The target is a bacterial cupin type-2 domain-containing protein.

Target sequence: MVERTGVSDKGEVFKRLQEEGYTNLYVWSDFPGTYYDWHTHPFNEVRWVLEGEITIGTEREVVTLRAGDRLDVPAGTRHWAKVGKDGVIYVCGSKV

Starting binder sequence: MTVKQKKERIERFWLRLADVLFQFGLSDLYEEKRAEFWRLLNNATDPKGALKAMKFLQAAQREIQRRMGGIN

The predicted pose of the binder on its target:
């Protein structure tokens, strides 16, 4: 589920996700061209882009996230990810 | 992008990676990787040297993801 929030400030992103019950929040960076092949996570995951671009594909759709965009990946959803030409910096978190 | 600009980006990447290592209690892995990372980055004077430092970080990143039990 994609949300175009327009919010890319790390402090505000952390605050919102903490209020929603996400834990283990961290800022992750990937270099241009990084690819994560098809996989799943056992927990509900969130990815909230602060800078750059990442494209995430599921069995049903392909979405590109840029600064301010948020994607929620439900537990067990098969997906892949490909990082854009300028890399990506994003907040990652999980909750049960 | 200049070699200097590439090195600055690589250094910022390392700093974010180090934050993750400490947050998840992996300071042993931080100490293991720190000396070699700075040796590679400080010796990088051209794009090939910067690429070596970047690839070292990418390998370290994959190891961290395995230790955390997840990937993106």
């Amino acid at each position: 589920m994609v949300e175009r929030t327009g919010v890319s400030d790390k402090g505000e992103v952390f605050k919102r996700l903490q209020e929603e019950g996400y834990t283990n929040l961290y800022v992750w960076s990937d270099f241009p061209g990084t690819y994560y092949d098809w996989h799943t996570h056992p927990f509900n995951e969130v990815r909230w882009v602060l800078e750059g671009e990442i494209t995430i594909g599921t069995e049903r759709e392909v979405v590109t996230l840029r600064a301010g965009d948020r994607l929620d990946v439900p537990a067990g959803t098969r997906h892949w990810a490909k990082v854009g030409k300028d890399g990506v910096i994003y907040v990652c978190g999980s909750k049960v | 992008m200049t070699v200097k600009q590439k090195k600055e980006r690589i250094e910022r990447f390392w700093l974010r990676l180090a934050d993750v290592l400490f947050q998840f209690g992996l300071s042993d892995l931080y100490e293991e990787k720190r000396a070699e990372f700075w040796r590679l980055l400080n010796n990088a004077t051209d794009p090939k040297g910067a690429l070596k430092a970047m690839k070292f970080l990418q390998a370290a990143q994959r190891e961290i993801q395995r230790r955390m039990g997840g990937i993106n």

Nothing here comes from an assay: all structures and all effects on binding are a model's predictions.

## Design 1: F24V

The first mutation is F to V at position 24, in the binder's helix 1, where the phenyl ring rests against target N24 and Y26. Predicted binding is weaker, so the starting sequence remains the parent. The model cannot place this binder with confidence; valine may be too short to stand in for the ring.

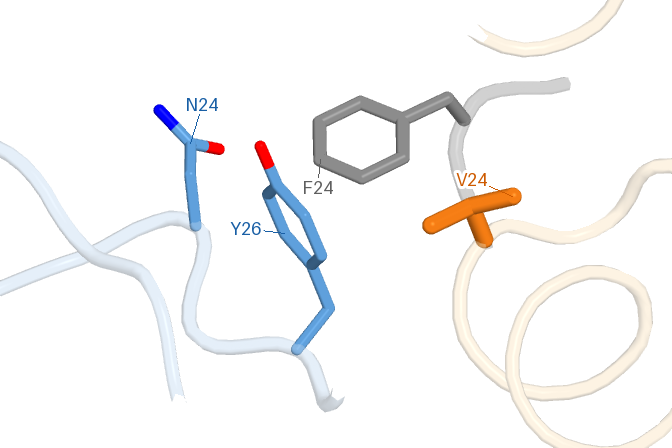
F to V at position 24, with the old side chain in gray, the new one in orange, and target N24 and Y26 in blue. Here and below, any dashes link polar atoms that lie close in one sampled model; the discussion ignores those that don't recur across predictions.

## Design 2: F24M

F to M at position 24 replaces the same ring, beside target N24 and Y26, with a flexible chain. The design scores below the parent. Again no reliable pose emerges, which suggests that hydrophobic length alone is not enough.

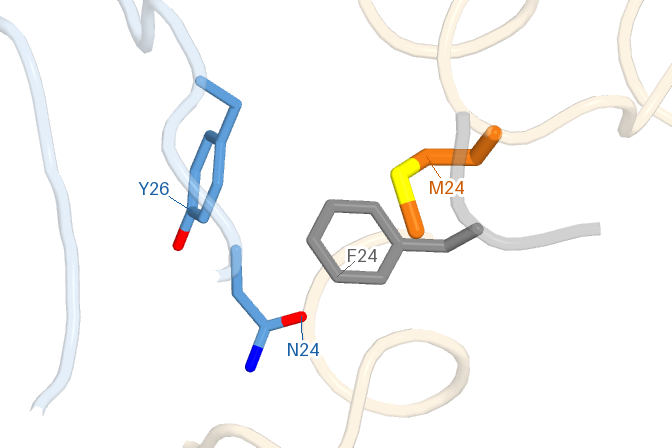
F to M at position 24, beside target N24 and Y26.

## Design 3: M54Q

In helix 3, binder M54 lies against target F31. With M to Q at position 54, predicted binding is much stronger, and this design becomes the parent. Q54 still touches F31, and binder R9 gains a contact with target P32. Glutamine may suit a partly exposed site, its methylenes meeting the ring while its amide faces water.

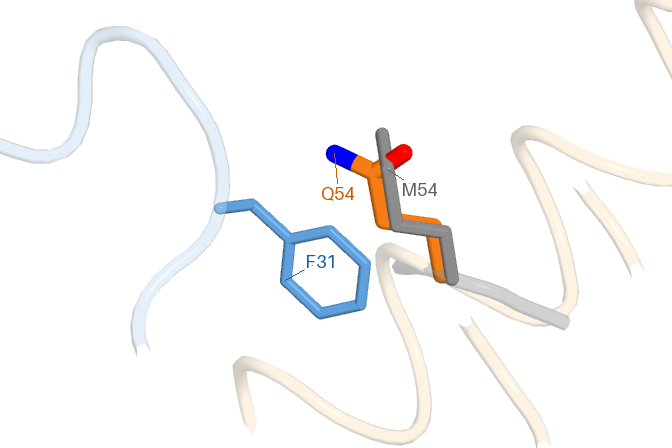
M to Q at position 54, next to target F31.

## Design 4: F24L

On the new parent, F to L at position 24 changes the residue that meets target N24 and Y26. The result falls far below the parent. Leucine reaches Y26 but not N24, and binder L17 loses target W28. A branched side chain probably covers this patch less well than a flat ring.

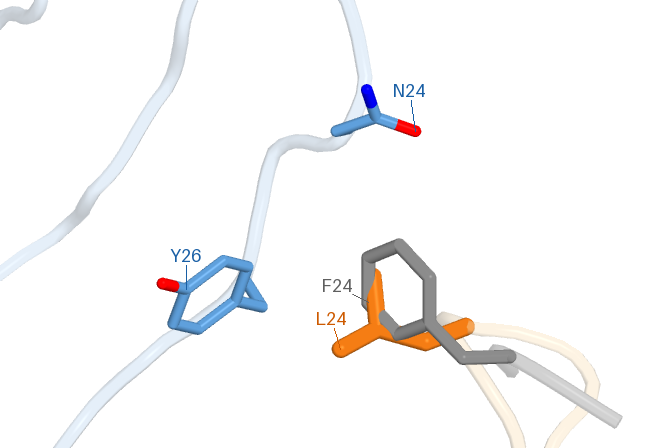
F to L at position 24, with target N24 and Y26.

## Design 5: Q58E

Q to E at position 58 puts a negative charge on a helix 3 residue that touches target F31. Predicted binding is about the same, and the parent is kept. E58 holds the contact, presumably because the two side chains are so alike in shape. In the binder's tail, I71 moves from target Y26 and W28 to Y36 and H39, while N72 trades packing against target Y90 for a hydrogen bond to Y26.

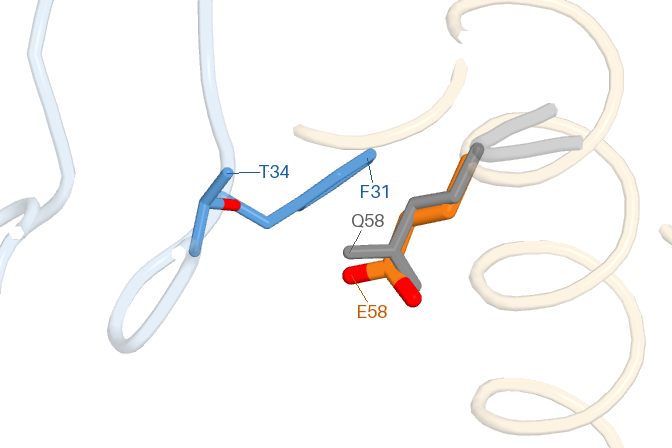
Q to E at position 58, near target F31 and T34.

## Design 6: Q54W

Q to W at position 54 exchanges the glutamine on target F31 for a large aromatic residue. Predicted binding is much weaker. The model finds no convincing arrangement of the complex, so there are no new contacts to read. The indole may simply be too bulky for the site.

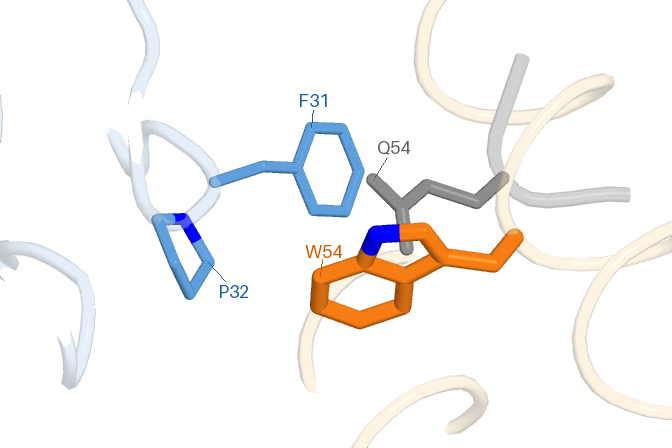
Q to W at position 54, with target F31 and P32.

## Design 7: Q23I

Binder Q23, in helix 1, hydrogen-bonds to the backbone of target L25. The mutation Q to I at position 23 scores far below the parent. Isoleucine only grazes target L25 and Y26, and its side chain cannot form a hydrogen bond, which is the likely cost. A new bond from binder R9 to the backbone of target D86 does not compensate.

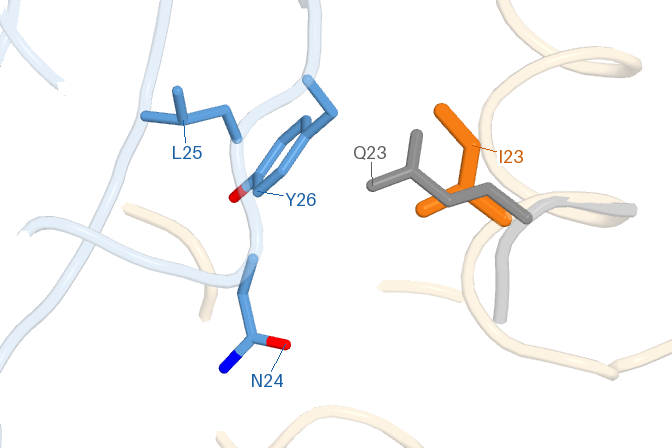
Q to I at position 23, alongside target N24, L25 and Y26.

## Design 8: I10L

I to L at position 10 swaps isomers at a helix 1 site that touches target F31 in the parent. This weakens predicted binding. L10 still meets F31, but binder R9 loses target P32. Moving the branch point may disturb the fit against this target loop.

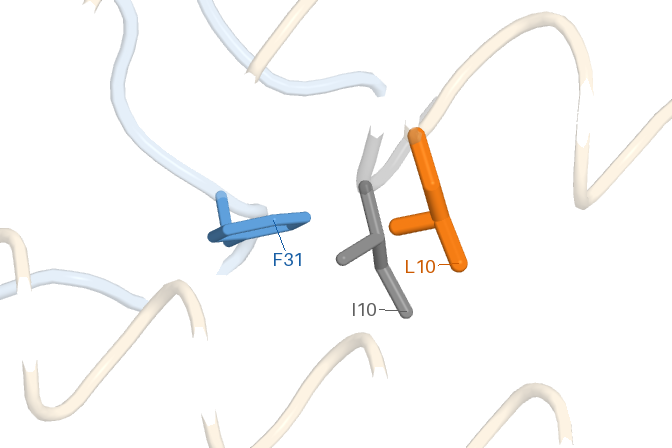
I to L at position 10, next to target F31.

## Design 9: F24Y

F to Y at position 24 adds a hydroxyl to the ring lying on target N24 and Y26. The design lands far below the parent. Tyrosine touches the same residues, so the contacts do not explain the drop. One possibility is that the hydroxyl sheds water without finding a partner.

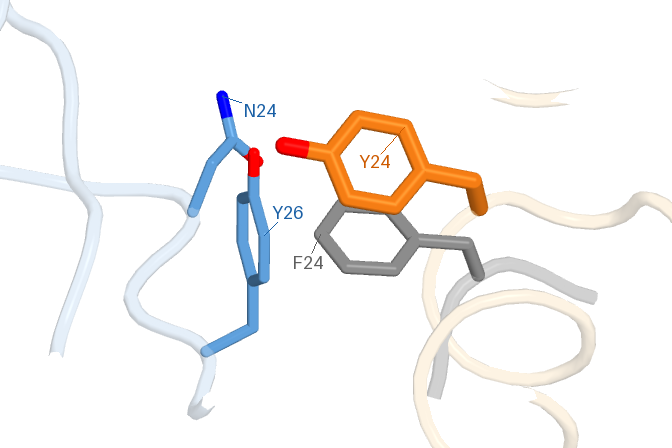
F to Y at position 24, beside target N24 and Y26.

## Design 10: F24W

F to W at position 24 enlarges the ring system facing target N24 and Y26. It scores about level with the parent, which keeps F24. Tryptophan preserves these contacts, and the binder's tail rearranges as in design 5. The site appears to accept an aromatic face of either size, though not tyrosine's hydroxyl.

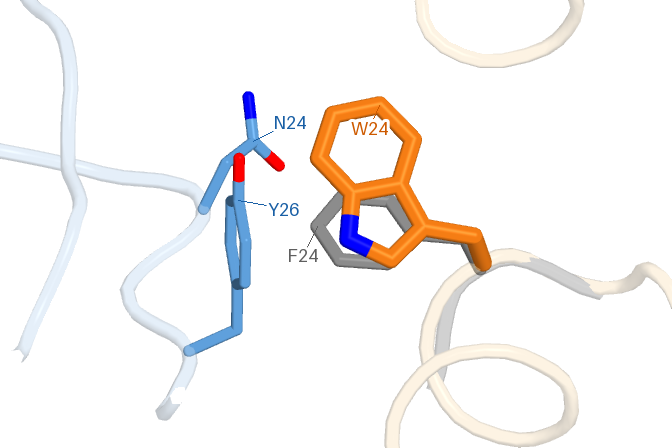
F to W at position 24, with target N24 and Y26.

## Design 11: R9W

In the parent, R9 of helix 1 leans on target P32. After R to W at position 9, predicted binding is far weaker. Tryptophan contacts target F31 instead of P32. A long, flexible side chain with a charged tip probably suits this loop better than a rigid ring.

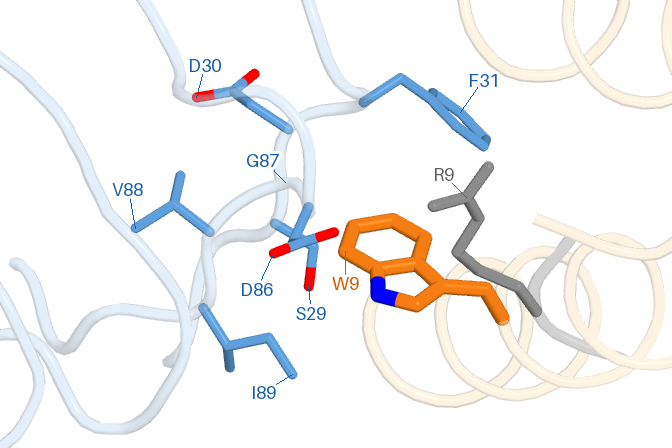
R to W at position 9, among target S29 to F31 and D86 to I89.

## Design 12: Q54A

Q to A at position 54 trims the side chain on target F31 to a methyl group. This design scores far below the parent. Alanine still touches F31, but binder I10 no longer does, while binder R9 gains a hydrogen bond to the backbone of target D86. Taken with methionine and tryptophan, the result suggests that position 54 needs both moderate length and a polar end.

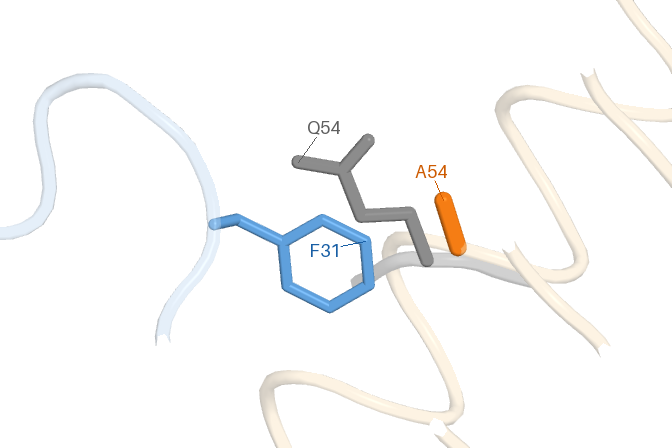
Q to A at position 54, beside target F31.

## Design 13: G70S

G to S at position 70 adds a side chain in the binder's tail, where the glycine backbone hydrogen-bonds to target H41. Predicted binding is essentially unchanged, and the mutation is not carried forward. Serine only brushes target H41 and E45. Binder I71 shifts from target Y26 and W28 to Y36 and H39, and its backbone takes over the bond to H41, which may offset the loss.

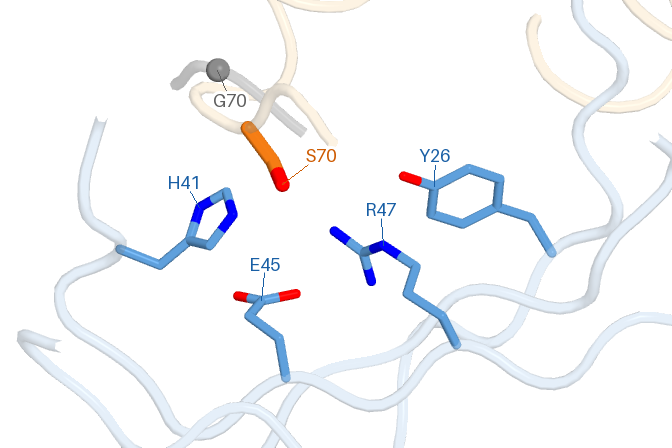
G to S at position 70, near target Y26, H41, E45 and R47.

## Design 14: Q65V

Binder Q65, in helix 3, lies against target W28 and Y36 and hydrogen-bonds to the latter. Q to V at position 65 gives weaker predicted binding. Valine retains only W28, apparently lacking both the reach and the polar group to engage Y36.

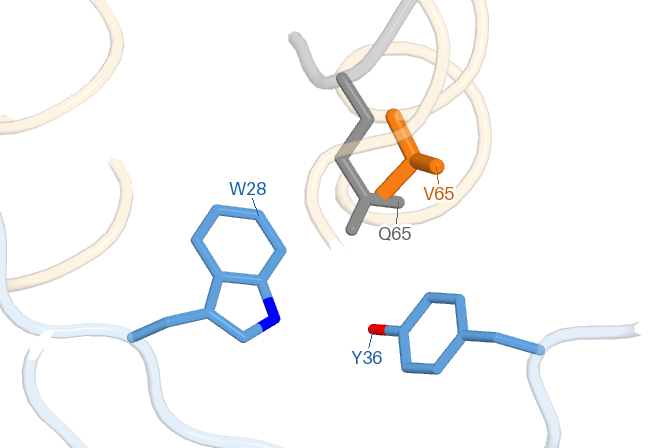
Q to V at position 65, with target W28 and Y36.

## Design 15: F13S

F to S at position 13 puts a small polar residue in helix 1 where a ring spans target S29, D30 and F31. The design scores below the parent. Serine hydrogen-bonds to S29 and still touches F31, but the D30 contact goes, as does the bond from binder R16 to S29. The new hydrogen bond thus seems only to replace an old one, while packing surface is lost.

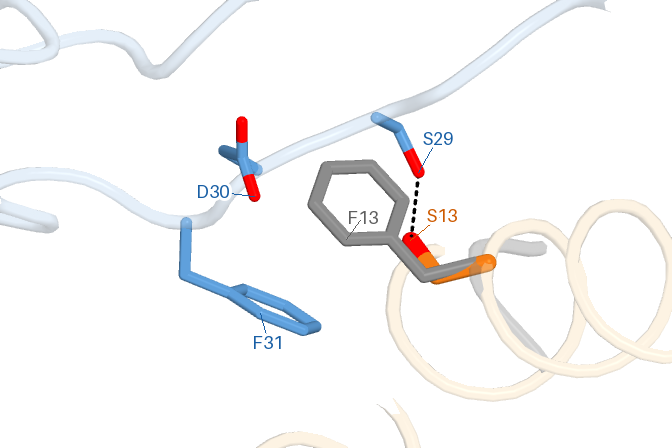
F to S at position 13, beside target S29, D30 and F31.

## Design 16: Q61K

In helix 3, binder Q61 rests on target W28 and hydrogen-bonds to the backbone of target S29. With Q to K at position 61, predicted binding is much weaker. Lysine keeps these interactions and adds a salt bridge to target D30, while binder Q65 loses its packing against target Y36. The salt bridge may not repay the cost of partly burying a charge and disturbing a neighbor.

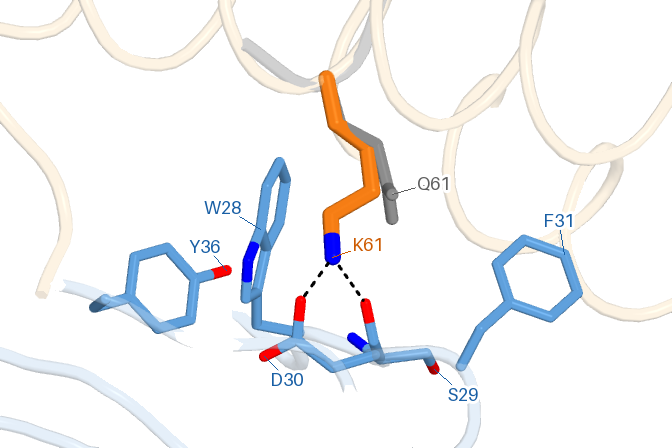
Q to K at position 61, with target W28, S29, D30, F31 and Y36.

## Design 17: Q61N

Q to N at position 61 keeps the amide but shortens the side chain that meets target W28 and the S29 backbone. It scores far below the parent. Asparagine makes the same local contacts, yet binder R9, I10 and L17 lose target P32, F31 and W28, respectively. Holding the hydrogen bond with a shorter arm may shift the binder and loosen helix 1.

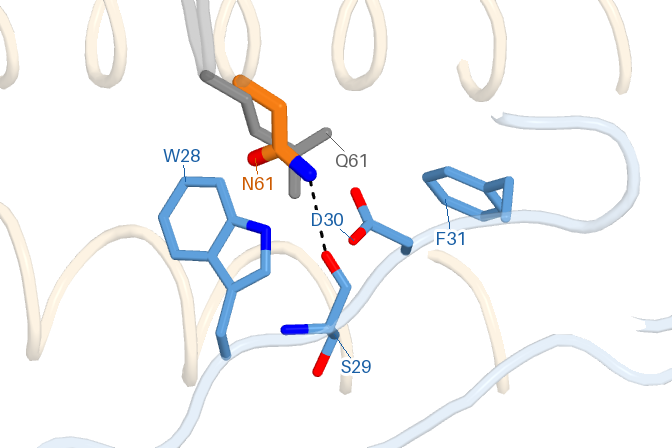
Q to N at position 61, alongside target W28 to F31.

## Design 18: F24I

F to I at position 24 substitutes a beta-branched side chain for the ring on target N24 and Y26. Predicted binding is far weaker than the parent's. Isoleucine makes no lasting contact with the target. As with valine, methionine and leucine, the missing aromatic face is the likely reason.

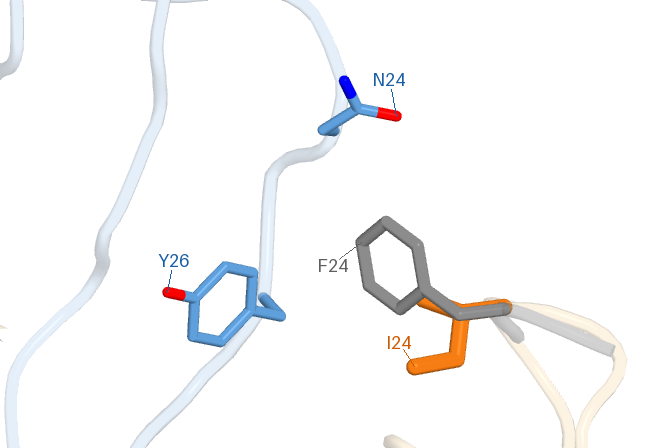
F to I at position 24, near target N24 and Y26.

## Design 19: I64A

I to A at position 64 shrinks a helix 3 residue that, in the parent, makes only glancing contact with target W28. The design scores above the parent and replaces it. Alanine likewise just skims W28. Binder I71 moves from target Y26 and W28 to Y36 and H39, and binder N72 stops packing against target Y90. Similar shifts bring no gain in designs 5 and 10, so the contacts leave this result unexplained. Alanine may stabilize the helix or relieve crowding.

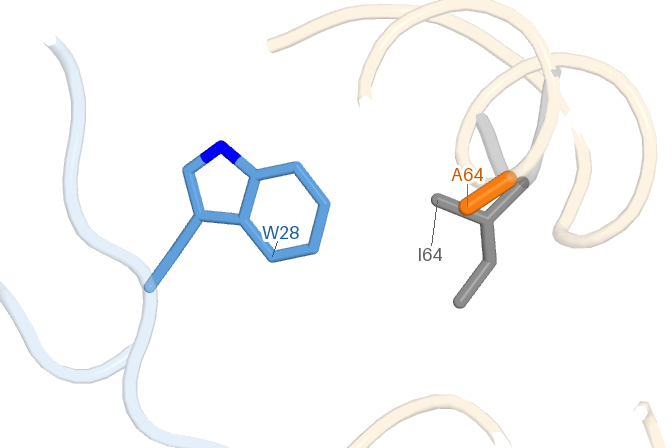
I to A at position 64, next to target W28.

## What the predictions favor

The best design of the series carries M to Q at position 54 and I to A at position 64. Its predicted binding is much stronger than that of the starting binder, and its interface is modelled with confidence.

Final binder sequence: MTVKQKKERIERFWLRLADVLFQFGLSDLYEEKRAEFWRLLNNATDPKGALKAQKFLQAAQREAQRRMGGIN

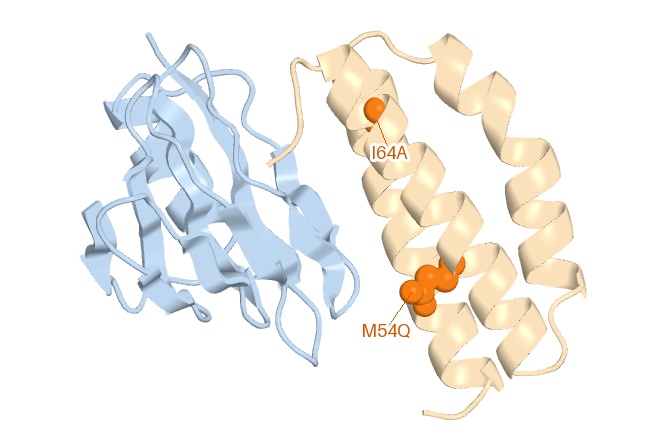
The whole final complex, with the target in pale blue, the binder in pale orange, and the mutated side chains Q54 and A64 as orange spheres.

The predictions favor a binder that lays helices 1 and 3 along the target's stretch from N24 to P32, covering the aromatic side chains of Y26, W28 and F31. On helix 1, they favor arginine at position 9, isoleucine at 10 and phenylalanine at 13 around target F31 and P32. Position 23 does better with a side chain that can hydrogen-bond to the backbone of target L25. Position 24 calls for phenylalanine or tryptophan, with tyrosine and the aliphatic replacements all scoring lower.

On helix 3, glutamine is preferred at positions 54, 61 and 65, probably because it can lie along an aromatic ring while offering a neutral polar tip. Position 58 accepts glutamine or glutamate, and position 64 does better with alanine than with isoleucine. In the tail, position 70 tolerates serine. The final model also has binder R62 in a salt bridge with target D30, and binder N72 hydrogen-bonded to target R47 and Y90, although no mutation tests either residue.

The predictions argue against tryptophan at positions 9 and 54, shorter side chains in place of the glutamines at 54, 61 and 65, and lysine at 61, even though it forms a salt bridge. A side chain whose length and shape preserve its neighbors' contacts appears to count for more here than one that adds an interaction of its own.